A glutamate stands near the end of a helix on thiamine diphosphokinase, offering a binder both a negative charge and a short hydrocarbon stem. Beside it lies a tryptophan, and around it are leucines, a lysine and several acidic loop residues. This was the site addressed by a 64-residue minibinder.

Target sequence: MSSHHIVRDDQEPALIIANGAACNSELLGQLLEWSPLVIVLDSAMERVMELGIKVDVLLGDFDRGFDPEIYKTKQYPIEIVHTPNQDKTDLEKAFDYLIDRKIPAANVIWATGKRADHTITNVTNIVRYRDLLKIVILDDHSKIFLLPQKFEKWYTANTPISLIPIGEVSGLQSINLIYPLQNDTLTMGYRTGSSNSVANDGIVTITHTKGDLLLMECFD

Starting binder: MRERLERAMRYLRRLAEQFLEQGPTRREFRYFARQITQPEEGRHRFFMKLRRGQIIVWALKLDD

This is the structural model for those sequences.
Amino acid sequence: MSSHHIVRDDQEPALIIANGAACNSELLGQLLEWSPLVIVLDSAMERVMELGIKVDVLLGDFDRGFDPEIYKTKQYPIEIVHTPNQDKTDLEKAFDYLIDRKIPAANVIWATGKRADHTITNVTNIVRYRDLLKIVILDDHSKIFLLPQKFEKWYTANTPISLIPIGEVSGLQSINLIYPLQNDTLTMGYRTGSSNSVANDGIVTITHTKGDLLLMECFD
Amino acid sequence: MRERLERAMRYLRRLAEQFLEQGPTRREFRYFARQITQPEEGRHRFFMKLRRGQIIVWALKLDD
Repeated sequence: MSSHHIVRDDQEPALIIANGAACNSELLGQLLEWSPLVIVLDSAMERVMELGIKVDVLLGDFDRGFDPEIYKTKQYPIEIVHTPNQDKTDLEKAFDYLIDRKIPAANVIWATGKRADHTITNVTNIVRYRDLLKIVILDDHSKIFLLPQKFEKWYTANTPISLIPIGEVSGLQSINLIYPLQNDTLTMGYRTGSSNSVANDGIVTITHTKGDLLLMECFD
Repeated sequence: MRERLERAMRYLRRLAEQFLEQGPTRREFRYFARQITQPEEGRHRFFMKLRRGQIIVWALKLDD
């Protein structure tokens, strides 16, 4: 050991647990093993407690019948954050909490799977945070994030990848996808890039000039 | 069963306290914590974090 500094809590993405379908324990374990700050939305707290997960922040409006004070001893140390604002989803309020505290990144689980309207809202709402917070949504089948104008990442061949525009995305170019894009336009509801895959082991490059483009890395 | 989990968690906390006395960096502590929590106890996986100067150890129940 070369350092006499105490351990400092920085650099790991926060983990936000929302109220959709629960993920498997392997994914949960992978996300917890590097000791992230864990934020739980109030509607998910009971399920989280049943799993034995340590919670750092409990966030919500705490409707009638929900008493957050019982968690101050059961989950010590924990911060209880009351967010009565009705103009935003609880997930968006969790994003604001992280931005206010200068935490630059978050992984989000339990944000898909149950009601489709919540799934669509949760996935598409990350667009508004593109320059404020790096957000990745994960479930048992996919890892979802918004692409920068130039994106490069190494993948093994045959990794399933979907490109999903929010609105219209233009000037699309790709390298190392089986279904290549060459100055293409994708438009939600008309033409998407679903069910693509990586052609060869190596760097995938995806660029676009305008619009908001989601990448979904798929598993299984 | 519960006593075995509590004993294991106390042991892990003691190991981490001893390691902190050596003045590790945040990264060194996270690697150490991950290493010592690898063994499972029954159907539980252990985790450890440092928050506000406190070492927190917990056990996650695994899927059946």

Every structure and change in binding described here was computed by a predictive model, and none was measured.

The glutamate, target E33, formed salt bridges with binder R34 and R45, while the binder's two strands reached across to target L28, L32, K54 and D56. Each round applied one or more swaps to the current lead, the best design up to that point.

The first round tried W58F, and the predicted result was a regression from the starting design. On the binder's second strand, W58 had rested against target K54. With phenylalanine, the model could not place the binder confidently. The smaller ring may have covered the lysine's stem less well in this setting.

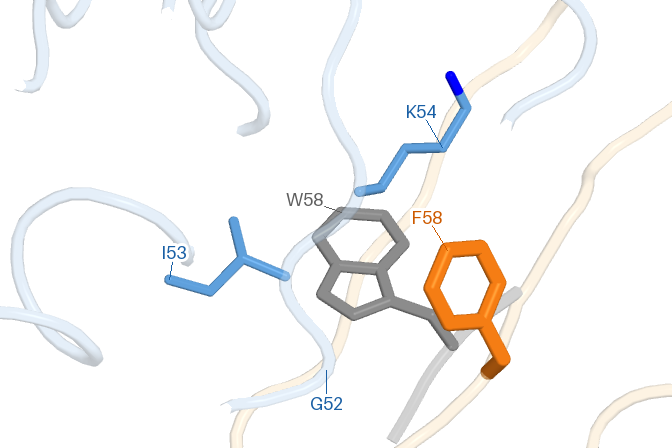
W58F overlaid on the earlier pose near target G52, I53 and K54, with the old side chain gray, the new one orange and target residues blue. Here and below, any dashes link polar atoms that lie close in one sampled model; a bond that most other predictions lack is treated as absent in the text.

Round two brought P24H+E28N+R45H+M48D, which lowered the predicted affinity. Binder P24 had only grazed the target, E28 had no lasting contact, and M48 had bonded to target S35 through its backbone. Binder R45 had touched target G29 and paired with E33. Histidine is shorter and mostly neutral, so losing that salt bridge was a plausible cause, but no reliable pose emerged and no swap was isolated.

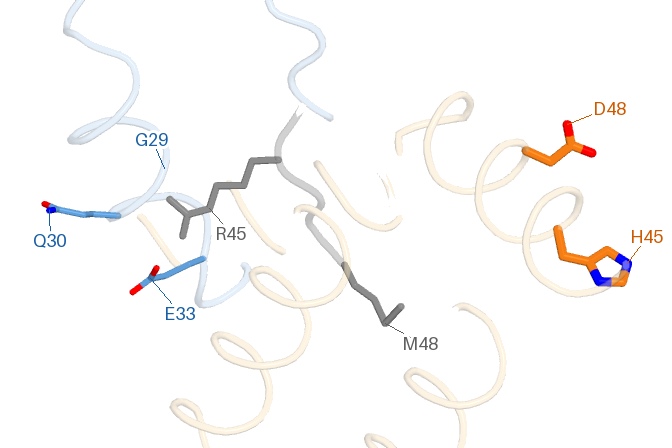
R45H+M48D overlaid on the earlier pose near target G29, Q30 and E33.

Swapping in T37S left the binder with stronger predicted binding, and the variant became the current lead. This loop threonine had made no consistent contact. Serine, lacking its methyl group, just brushed target E33, while binder R26 stopped packing on target D9. These small changes did not explain the gain.

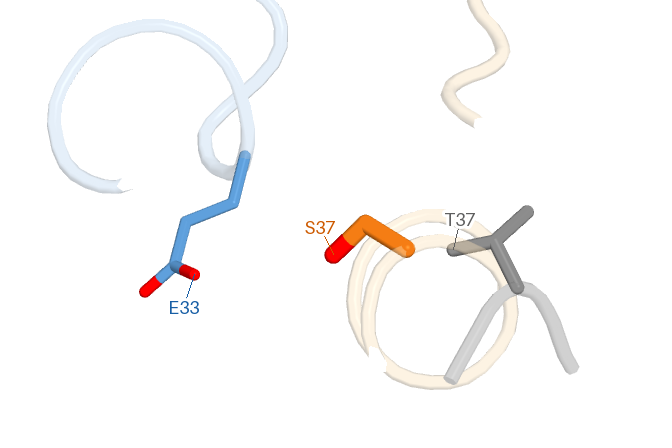
T37S beside target E33.

For R34Q+S37T+I56V, the prediction was a large regression from the current lead. On the binder's second helix, R34 had lain against target E33 and W34 and formed a salt bridge with the glutamate. On its second strand, I56 had touched target K54 and P77. Glutamine removed a charge, valine trimmed a hydrophobic side chain, and threonine undid the previous gain. No dependable complex was modelled, and the blame could not be divided.

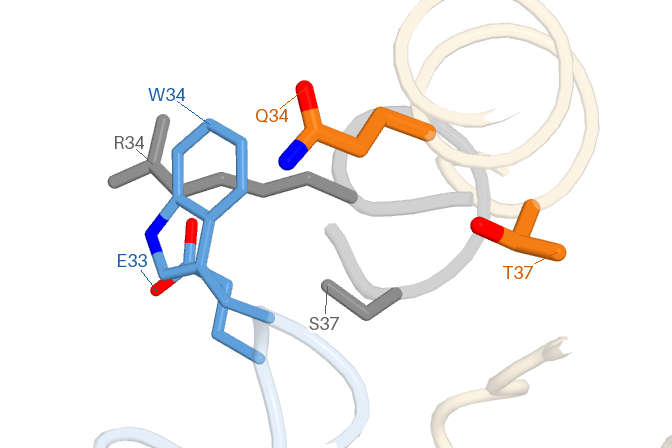
R34Q+S37T beside target E33 and W34.

Round five combined R52E+Q54R+W58F+K61P and raised the predicted affinity, so all four swaps were carried forward. Binder R54 settled against target Y76 and P77, which glutamine had only skimmed; arginine's long stem and flat tip suit such rings. Binder F58 kept the tryptophan's contacts with target I53 and K54 and added L32. Binder E52 still touched target P77, and P61 still touched target L51, though without the lysine's backbone hydrogen bond. Meanwhile, binder R51 lost its salt bridge to target D9 and came close to the like charge of target K54. W58F had lost ground alone, so either its value depended on the surrounding swaps or they outweighed its cost.

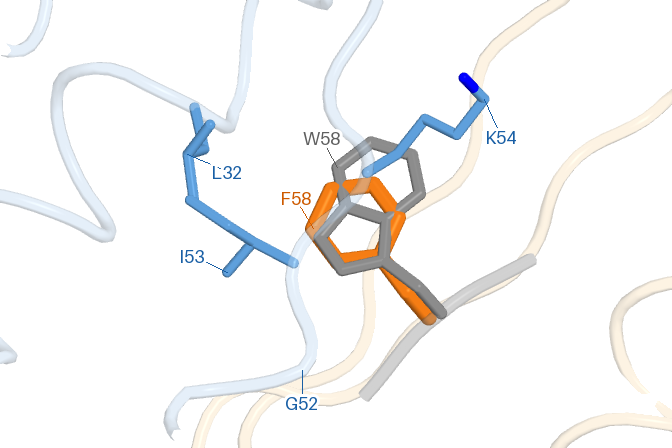
W58F beside target L32, G52, I53 and K54.

Swapping in K49T made the binder far weaker in the prediction. From the first strand, K49 had hydrogen-bonded to the backbone of target P36, lain along K54 and formed a salt bridge with D56. The threonine variant had no trustworthy pose. Short and uncharged, threonine presumably could not replace an amine held out to both a carbonyl and a carboxylate.

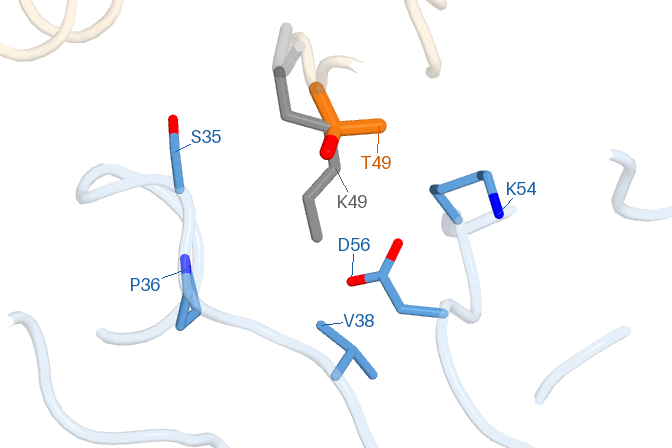
K49T overlaid on the earlier pose near target S35, P36, V38, K54 and D56.

The seventh round, R27A+F47E+F58P, gave a steep predicted regression. Binder R27 had been marginal, near target D9 and D10. The phenylalanines, however, had shared target L32, with binder F47 also covering target G29 and E33, and binder F58 covering target I53 and K54. The model found no convincing arrangement. Glutamate would put an acid against a leucine and another acid, and proline could disrupt the strand, so either might have been responsible.

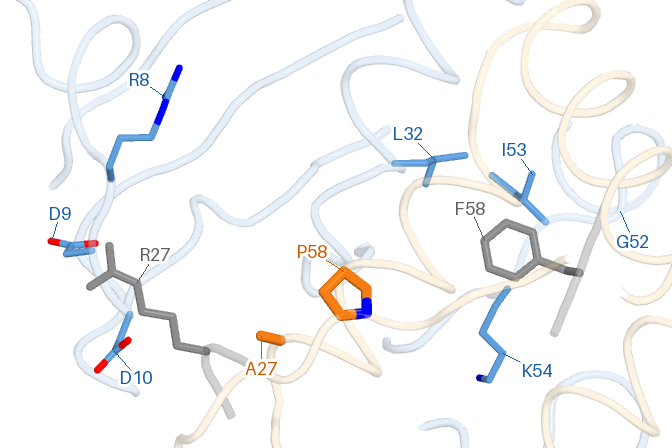
F58P+R27A overlaid on the earlier pose near target R8, D9, D10, L32, I53 and K54.

With E52D, the computed affinity fell sharply. In the turn between the binder's strands, E52 had leaned on target P77, as arginine had before it. Aspartate kept the charge but was a methylene shorter, and the binder's placement became uncertain. Reach or turn geometry may have mattered more than charge, though so modest a contact hardly explained the size of the loss.

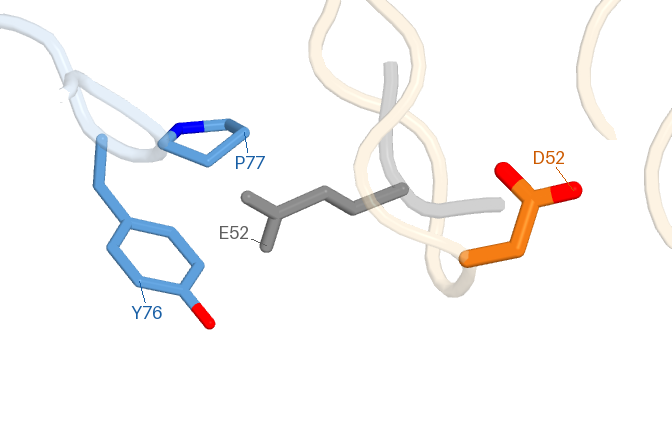
E52D overlaid on the earlier pose near target Y76 and P77.

Swapping in F29L+A33N+M48L yielded a stronger predicted binder, which took over as the current lead. The pose shifted. On the second helix, L29 met target V7 where phenylalanine had lacked a stable contact. Binder N33 packed against target E33 and hydrogen-bonded to its backbone, which alanine's side chain could not do. Binder L48 gave up the methionine's backbone bond to target S35. Elsewhere, binder G23 and P24 gained backbone hydrogen bonds to target R8, binder R34 left target W34, and the like-charge encounter with target K54 disappeared. The gain belonged to the set as a whole.

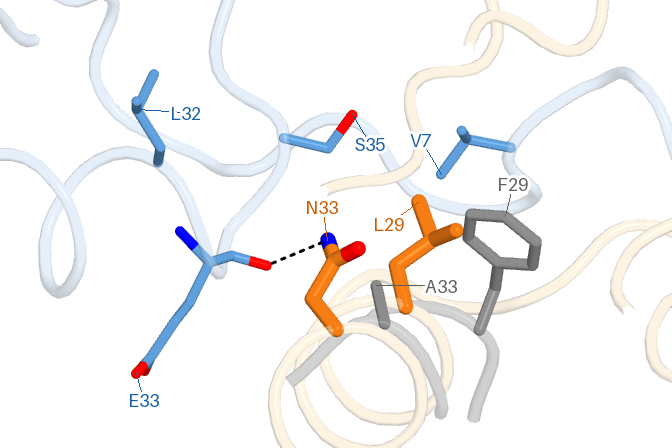
A33N+F29L near target V7, L32, E33 and S35, with the old binder overlaid on the new pose.

Round ten, Q22V+R45W+L48Y, was predicted to fall well behind the current lead. Binder Q22 had been in only glancing contact with target S3 and H4, as had binder L48 with target S35. Binder R45 had still been paired with target E33, and tryptophan offered bulk without charge. No firm pose resulted. Both replacements of R45 had thus accompanied losses, suggesting a role for the salt bridge, although neither was tested alone.

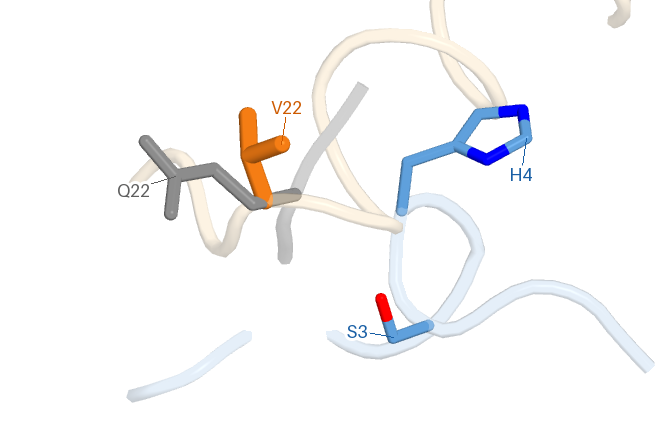
Q22V overlaid on the earlier pose near target S3 and H4.

Next came L50R, which greatly lowered the predicted affinity. The leucine, on the binder's first strand, had nestled against target H5 and V7, whereas arginine found no lasting partner. Binder L48 gained a backbone bond to target S35, but the binder's backbone bonds to target R8 and the packing of R26 on target V7 were lost. A compact hydrophobic side chain apparently helped hold the target's N-terminal loop in place.

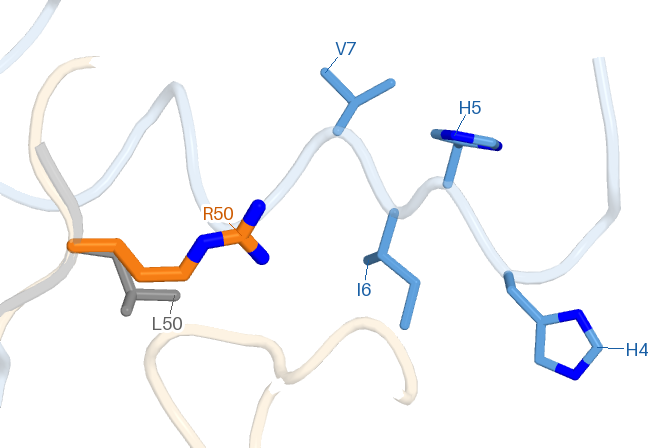
L50R beside target H4, H5, I6 and V7.

Swapping in L29N+L48H+D63H left a much weaker binder, by the model's estimate. Besides the leucine contacts with target V7 and S35, these swaps disturbed binder D63, which had packed against target N24 and S25 and hydrogen-bonded to the serine's side chain and backbone. Aspartate suits such donors at the start of a helix, and histidine probably suited them less. The variant could not be positioned with confidence.

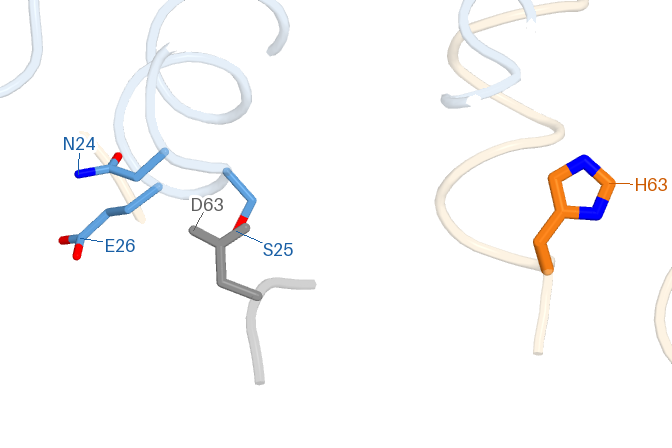
D63H overlaid on the earlier pose near target N24, S25 and E26.

L29N alone also produced a large predicted regression. The pose moved, and the asparagine bonded to the backbone of target E33 instead of packing on V7. Binder R45 regained target G29, but the binder's backbone bonds to target R8 and D9 vanished. The new hydrogen bond seemed a poor exchange for hydrophobic packing. This swap could have accounted for the previous round's loss, leaving L48H and D63H unjudged.

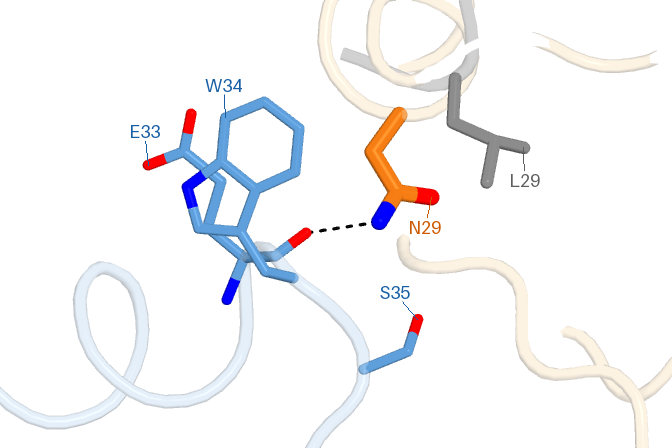
L29N near target E33, W34 and S35, with the old binder overlaid on the new pose.

With E17K, the predicted affinity rose, and the variant became the current lead. On the binder's first helix, the glutamate had grazed target H4, and the lysine made no regular contact. Binder R26 gained packing on target W34, while binder L50 and I55 lost target V7 and H5, respectively. Added positive charge might have suited this acidic region, but the contacts offered no clear explanation.

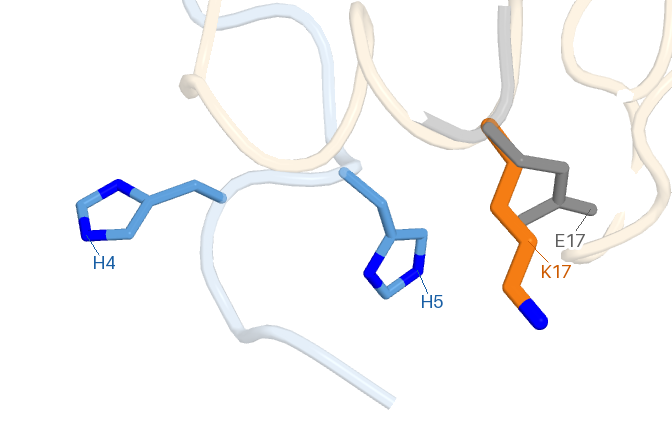
E17K near target H4 and H5.

Swapping in R54Y+L60E+P61R+L62F weakened predicted binding severely. Binder L60 had sat among target S25, L28, L51 and I53, with binder P61 also against that L51. Binder R54 had covered target Y76 and P77, while binder L62 had scarcely reached target S25. No credible pose remained. Placing charges against the leucine-rich patch was a likely cause, though the swaps were never separated.

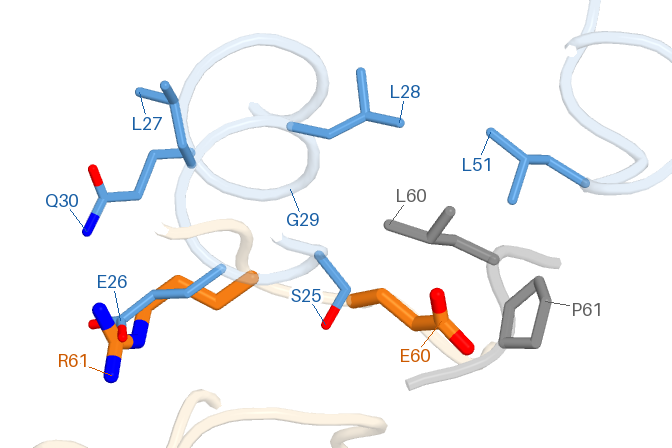
L60E+P61R overlaid on the earlier pose near target S25, E26, L27, L28, G29, Q30 and L51.

The best design overall came from round fourteen and carried E17K+F29L+A33N+T37S+M48L+R52E+Q54R+W58F+K61P. Its interface was modelled with confidence, and its predicted binding far surpassed that of the starting design.

Final binder: MRERLERAMRYLRRLAKQFLEQGPTRRELRYFNRQISQPEEGRHRFFLKLREGRIIVFALPLDD

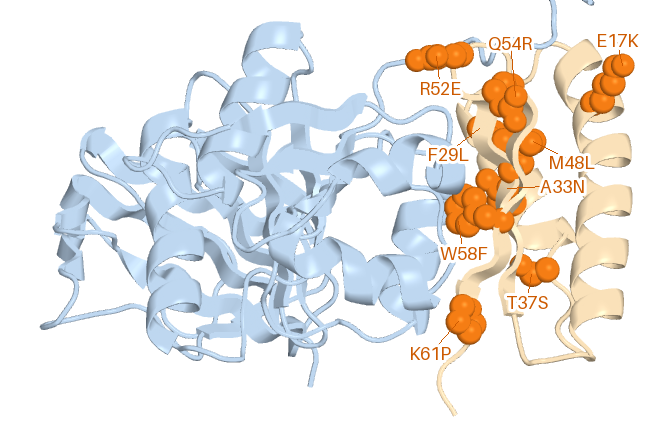
The final complex, with the target pale blue, the binder pale orange and side chains that differ from the start shown as orange spheres.

For this target, the predictions favored positive charge facing the acids and hydrophobic cover between them. In the final model, binder R30 and R45 paired with target E33, with binder N33 and R34 alongside, and binder K49 and R51 paired with target D56. Binder F47, F58, L60 and P61 covered the patch formed by target L28, L32, L51 and I53. At the edges, binder R54 lay on target Y76 and P77, binder D63 bonded to target S25, and the binder's backbone at G23 and P24 held target R8.

Single swaps gave the firmest guidance, favoring a long cation at binder position 49, leucine at 29 and 50, glutamate over aspartate at 52, serine at 37 and lysine at 17. The predictions argued against shortening the side chains at 49 and 52 or making 29 and 50 polar. Less certainly, since the evidence came from combined swaps, they also argued against removing the arginines around target E33, putting acids on the leucine patch or introducing proline in the middle of a binder strand.